How does a small protein grip a surface where greasy side chains alternate with polar backbone? Hydrophobic groups need cover from water, while backbone groups need hydrogen-bond partners if they are buried. That is the problem posed by this site on a leucine-rich repeat-containing N-terminal plant-type domain-containing protein from Opuntia streptacantha.

Target sequence: MSLWWMLLVLASVKGDGIKVGEACLEEERQGLLTLKDAFNYPNGSSLPSWDAEEETDCCKWEKVTCEPVSRRVTQLHLHMTRDRHHFIRQSWTLNASLFLPFQDLQVLLLSSNNLRGLTVS

Starting minibinder: DILYLSKDEIDIAIDLAKFLLKNGIDAVFVFEDDDDDDDDDRRFLITATKEDGKIKLKLYKLDKDGNVEEEYEYEEEA

Backbone model:
Amino acid sequence: MSLWWMLLVLASVKGDGIKVGEACLEEERQGLLTLKDAFNYPNGSSLPSWDAEEETDCCKWEKVTCEPVSRRVTQLHLHMTRDRHHFIRQSWTLNASLFLPFQDLQVLLLSSNNLRGLTVS
Amino acid sequence: DILYLSKDEIDIAIDLAKFLLKNGIDAVFVFEDDDDDDDDDRRFLITATKEDGKIKLKLYKLDKDGNVEEEYEYEEEA
Repeated sequence: MSLWWMLLVLASVKGDGIKVGEACLEEERQGLLTLKDAFNYPNGSSLPSWDAEEETDCCKWEKVTCEPVSRRVTQLHLHMTRDRHHFIRQSWTLNASLFLPFQDLQVLLLSSNNLRGLTVS
Repeated sequence: DILYLSKDEIDIAIDLAKFLLKNGIDAVFVFEDDDDDDDDDRRFLITATKEDGKIKLKLYKLDKDGNVEEEYEYEEEA
């Protein structure tokens, strides 16, 4: 049943990283960078740590949690991630296909981003 | 592109959960409904599973301590 999923959400907040040594998957890194662009359209500045030149291992980026052995993204904590001061009261439409690279995704937080629509492309 | 417009974030989260499930991703969604600075501190979890060609959605309303206050369930054809 789903109660143990809620425990996974709570445990991920602690960030007890065991580093088995490998960087995150390239496909998922690119997927996260594409998400960053969508969260910042047209001119936001959120997610500054999502920067492959500063840190190539996207499992170390803020708001990202990976399974420690496979290094695949399992949680995206994107609550209040669009710049509320810049985009206050602006509605936002998100392309749902942007999450498809994360095939092992277990937890997704998207609340408080003023999300008012989805597209699929 | 297909554009889906909904009235609130819960409806959008349900649509997203269904889309991800149809593509093999059955993530748990956490949602807080506090747009108007209301004091009720509502938090929802949404799960979507696929069984026998049907999509089963469960919505769990949580109190501020994280306990399940209410559970809603509905099914639809996949």

All structures and binding effects here are model predictions, not experimental findings. The binder has 78 residues, and every higher residue number belongs to the target. Its first strand pairs with the target at L118, its second runs along Q106 and L108, and its helix covers A96, F99 and L100. Each variant is compared with the incumbent, the best design so far.

E32, on the binder's second strand, grazes H79 and S111. Does E32A gain or lose predicted affinity?

Result: Neither; predicted affinity is essentially unchanged, so the incumbent stays. Alanine still brushes S111, and backbone pairing shifts along the strand. The glutamate seems to contribute little here.

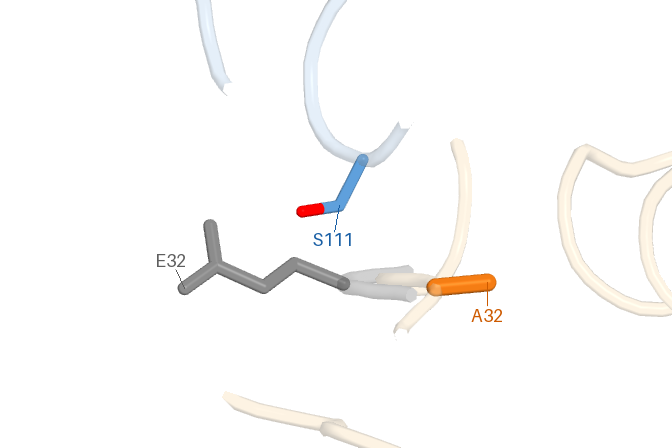
E32A near target S111, with the old binder overlaid on the new pose; old side chains are gray, new ones orange and target residues blue. These views use one predicted model apiece and draw its polar contacts as dashes; the text goes by what most predictions agree on, which may be fewer bonds.

Helix residue F19 rests against A96, S97, L100 and V120. Where does F19E stand relative to the incumbent?

Result: Level in predicted binding, and it is not kept. Glutamate retains only A96 and V120. The contacts do not explain why trading a ring for a charge costs so little.

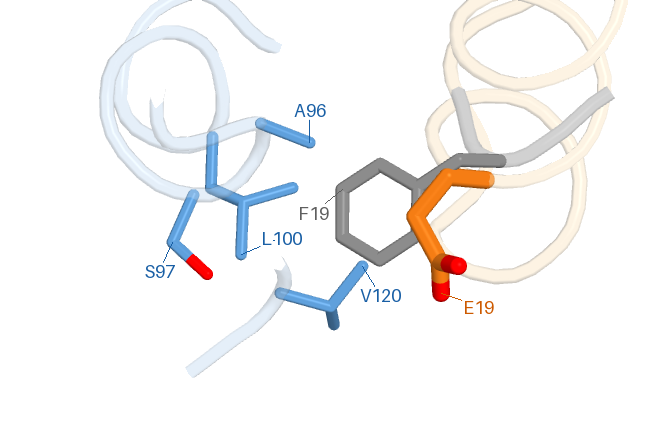
F19E with target A96, S97, L100 and V120.

Y4 meets L118 through both backbone and side chain, while F31 leans on S111. Does Y4A+F31T hurt binding?

Result: No, it is predicted to help, and it becomes the incumbent. A4 keeps the backbone bond, and T31 only skims S111. Binder D1 now pairs with V120, and L3 reaches L118 and V120. Removing bulk may let the first strand settle closer, though neither replacement can take sole credit.

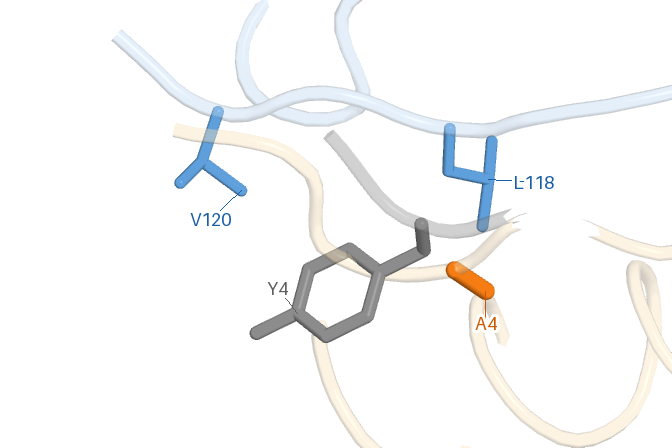
Y4A with target L118 and V120.

F19 still covers its patch, and loop residue A27 sits against L105 and Q106. Is F19M+A27M a downgrade?

Result: Yes, a large predicted downgrade. M19 holds only A96, M27 extends to L108, and the first strand loses backbone bonds to L118 and V120. Since position 19 tolerated glutamate, crowding at 27 is a plausible but unproven cause.

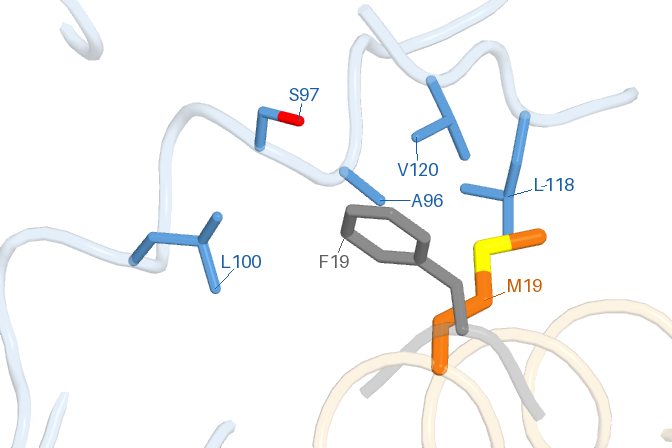
F19M with target A96, S97, L100, L118 and V120.

Helix residue I12 nestles against the stretch from L115 to L118, and V28 pairs with Q106 and L108. Does I12D+V28T gain or lose affinity?

Result: It loses predicted affinity. T28 preserves the pairing. D12 hydrogen-bonds to the G117 backbone but abandons both leucines, and binder L3 and A4 lose their bonds to L118. A charge probably makes a poor cover for this greasy spot.

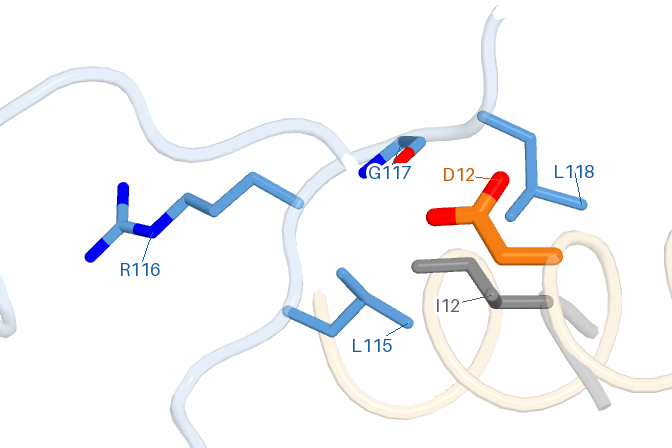
I12D with target L115, R116, G117 and L118.

F29, on the second strand, lies against L108. Where does F29I stand?

Result: Ahead in predicted binding, making it the new incumbent. Isoleucine hardly reaches L108, but V30 gains a backbone bond to L110, E32 a hydrogen bond to S112, and D34 a salt bridge to R116, while some bonds near the first strand lapse. A smaller, beta-branched residue may help the second strand line up.

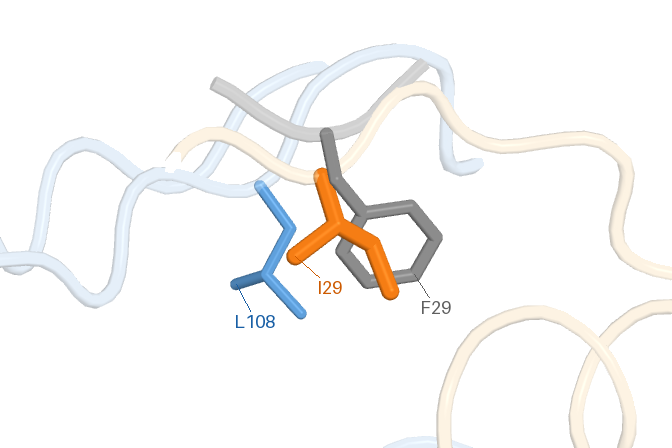
F29I beside target L108.

A4 pairs with L118, and helix residue L16 touches A96, F99 and L118. Does A4L+L16Y hurt binding?

Result: Yes, the predicted damage is large. L4 has no lasting contact. Y16 adds L108, yet the V30 bond to L110 and the D34 salt bridge disappear. Extra bulk at either position could be prying the partners apart.

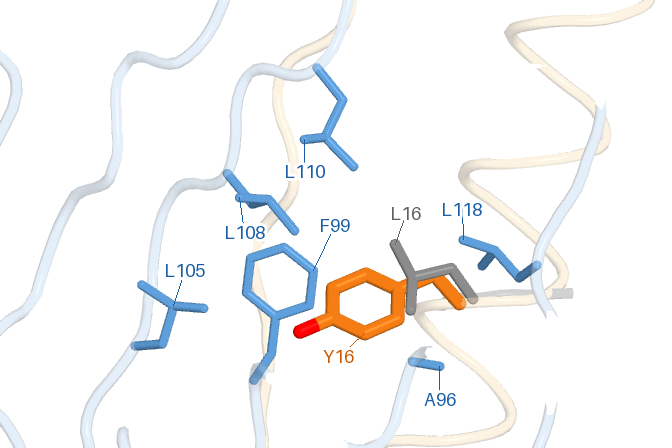
L16Y among target A96, F99, L105, L108, L110 and L118.

I2, on the first strand, brushes L118, T119 and V120. Is I2H a downgrade?

Result: No, a lateral move in the prediction, and the incumbent stays. Histidine makes no persistent contact, suggesting that those light touches matter little.

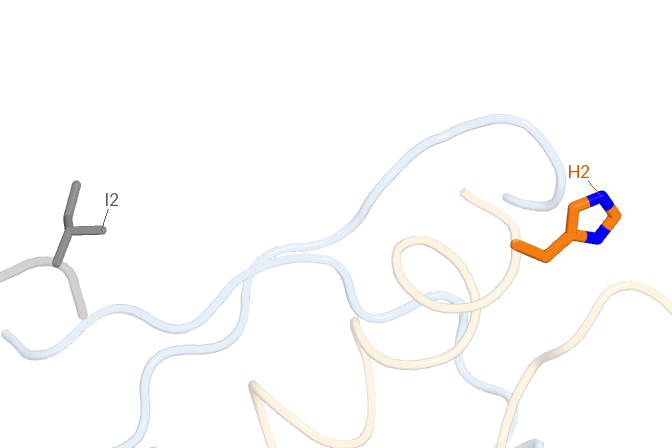
I2H, with the old binder overlaid on the new pose and no target residue near enough to draw.

In the first loop, S6 grazes R116 and K7 bonds to its backbone. Does S6Y+K7E gain or lose affinity?

Result: Neither, as modelled, and it is set aside. Y6 takes over the backbone bond and touches G117 and L118, while E7 disengages. Binder I12 and L16 give up contacts with those same two residues, so gains and losses may cancel.

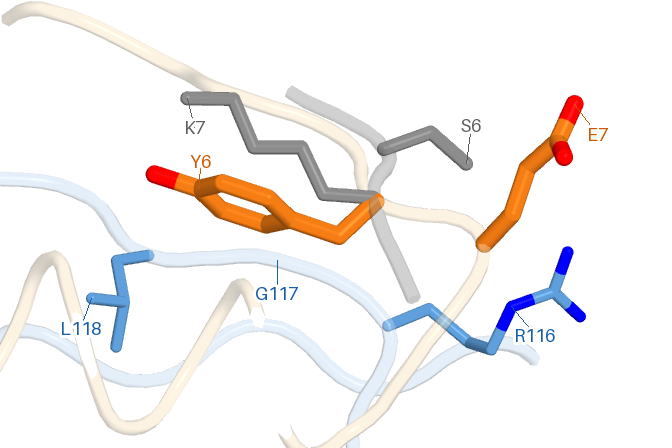
S6Y+K7E with target R116, G117 and L118.

Loop residue D34 forms the salt bridge with R116. Where does D34L stand?

Result: Level with the incumbent in predicted binding, so it is not adopted. Leucine finds no partner, while L3 and S6 regain backbone bonds. The bridge looks dispensable, perhaps because water competes well for such charges.

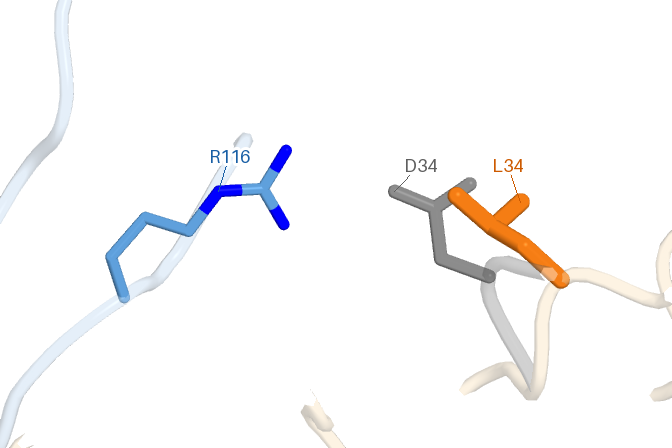
D34L near target R116.

Helix residue D15 just reaches L118, and R43, on the third strand, just reaches H79. Does D15V+R43Y hurt binding?

Result: No, it is expected to help, and it becomes the incumbent. V15 settles against L118, and Y43 against H79 and S111. Backbone bonds from L3 and S6 also return. Both replacements swap a charge for a surface better suited to burial, a likely benefit, though their shares are unknown.

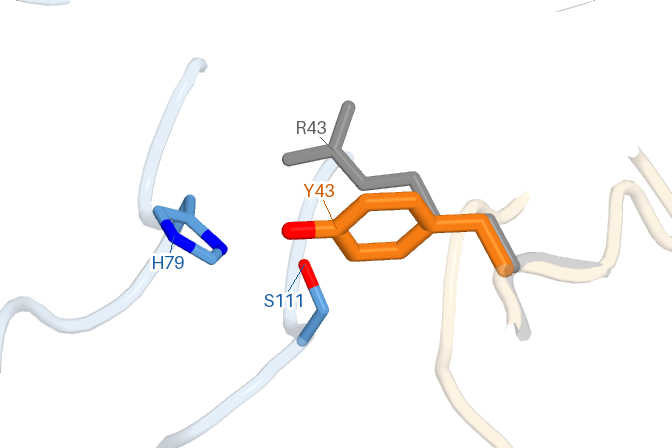
R43Y with target H79 and S111.

D1 pairs with V120, while V30 bonds to the backbone at L108, L110 and S111 and touches L109. Is D1E+V30P a downgrade?

Result: Yes, a predicted downgrade. E1 keeps its bond, but P30 loses the backbone pairing and merely rests on V107 and L109. Proline has no amide hydrogen to donate and fits strands poorly, making it the likely cause.

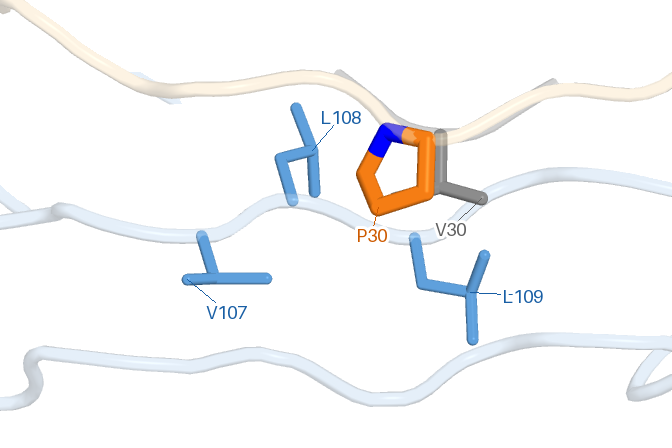
V30P with target V107, L108 and L109.

L16 touches A96, F99 and L118, and Y43 touches H79 and S111. Does L16I+Y43F gain or lose affinity?

Result: Neither; predicted affinity holds, as does the incumbent. I16 retains only L118, and F43 only H79. These conservative swaps apparently leave enough nonpolar cover.

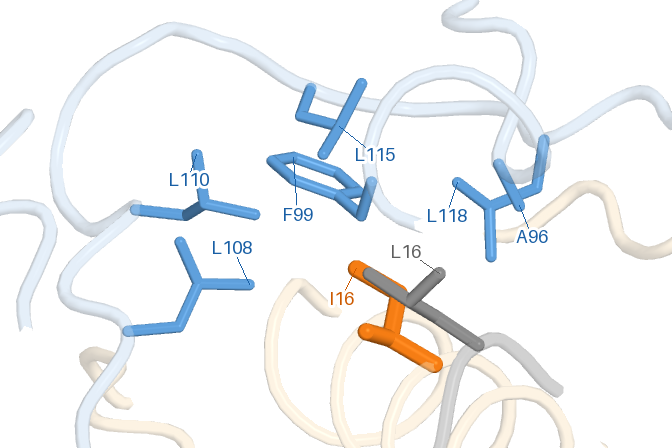
L16I among target A96, F99, L108, L110, L115 and L118.

On the helix, L21 has no regular target contact, and N23 meets L100. Where does L21A+N23H stand?

Result: Level in the prediction, and it is not carried forward. A21 stays clear of the target, and H23 still meets L100. Binder E9 loses a salt bridge to R116 but gains a backbone partner in S112. Both edited positions seem fairly permissive.

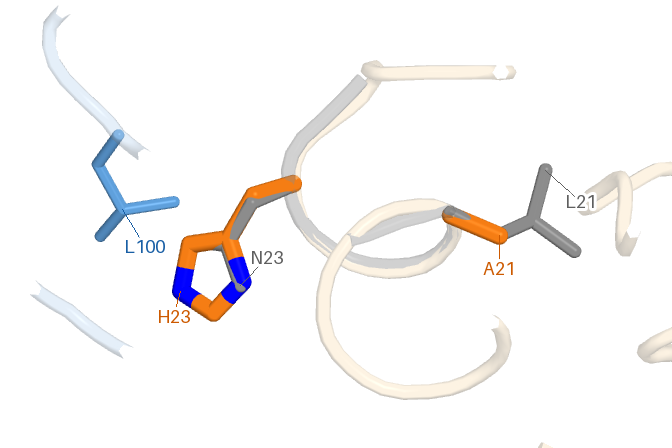
L21A+N23H with target L100.

A4 bonds to the L118 backbone, and I29 lightly touches L108. Does A4Y+I29F, which restores both starting residues, hurt binding?

Result: Yes, predicted binding falls sharply. Y4 keeps the bond and F29 presses on L108, but V30 loses L110, E32 loses its packing against S112, and the D34 bridge breaks. This largely reverses the gains seen with F29I, again suggesting that a ring here disturbs the second strand, although Y4 may contribute.

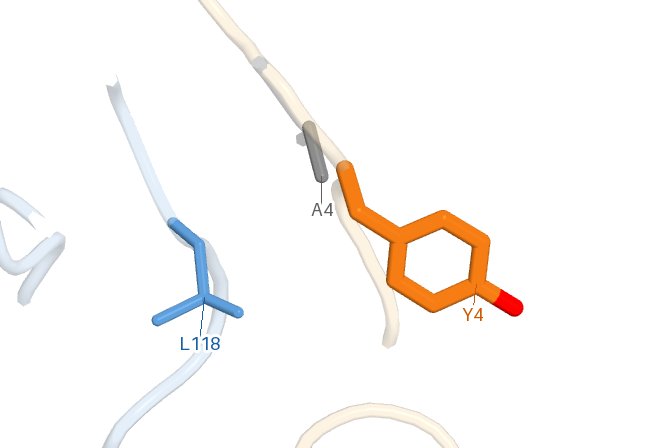
A4Y beside target L118.

E32 now touches S111 and hydrogen-bonds to S112, while Y43 covers H79 and S111. Is E32S+Y43I a downgrade?

Result: No, essentially a lateral move in predicted binding, and the incumbent remains. S32 only skims the serines, and I43 lets go. Neither original side chain appears essential, which hints that V15 mattered more in the earlier gain.

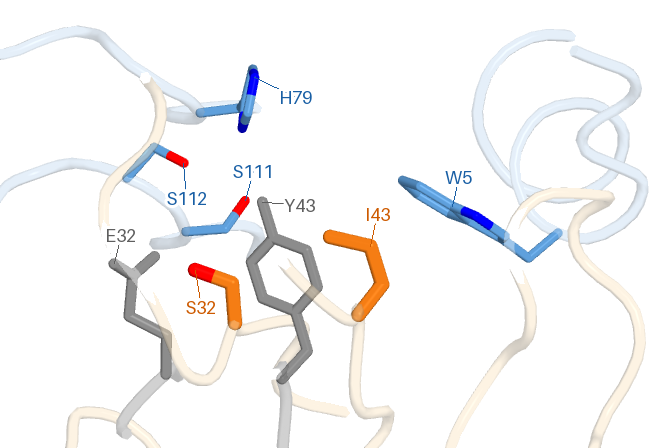
E32S+Y43I with target H79, S111 and S112.

N23 meets L100, and A27 sits against L105 and Q106. Does N23K+A27R gain or lose affinity?

Result: It loses a great deal of predicted affinity. K23 and R27 keep the same partners, so the contacts offer little explanation. Both variants with a long side chain at 27 fare badly, suggesting limited room, but each carries a second replacement, and added positive charge could also matter here.

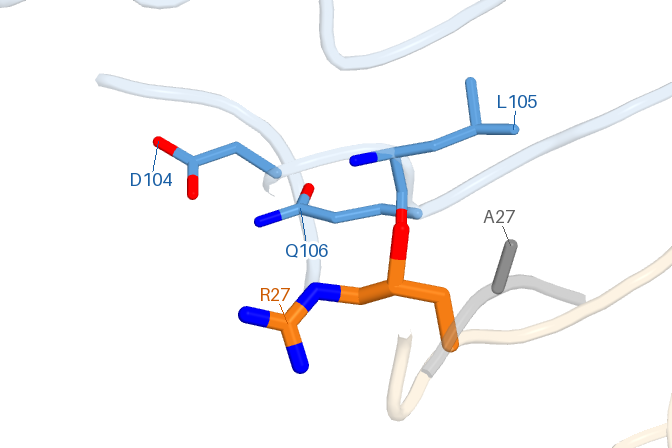
A27R with target D104, L105 and Q106, the old binder overlaid on the new pose.

The best design is therefore Y4A+D15V+F29I+F31T+R43Y. It is predicted to bind far better than the start, with a confidently modelled interface.

Final sequence: DILALSKDEIDIAIVLAKFLLKNGIDAVIVTEDDDDDDDDDRYFLITATKEDGKIKLKLYKLDKDGNVEEEYEYEEEA

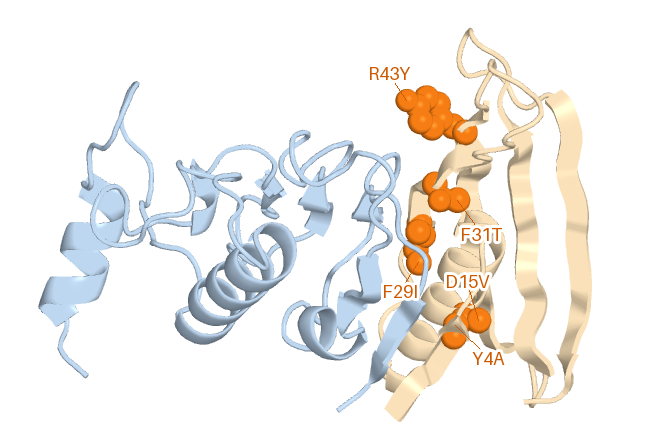
The final complex, with the target pale blue, the binder pale orange and side chains that differ from the start as orange spheres.

The predictions favor a binder that pairs backbone with both target strands: D1, L3 and A4 along L118 to V120, and V28 and V30 along Q106 to S111. They favor compact side chains on and near those strands, with alanine at 4 and 27, isoleucine at 29 and threonine at 31. On the helix, they favor aliphatic residues at 12, 15 and 16 to cover L118 and its hydrophobic neighbors. Positions 19, 32, 34 and 43 make contacts but tolerate substantial change, and the salt bridges to R116 appear optional.

The choices to avoid, mostly inferred from paired replacements, are a charge at 12, proline at 30, long side chains at 27, and bulk at 4, 16 or 29. In these models, an extra side-chain contact seldom repays disturbed strand pairing.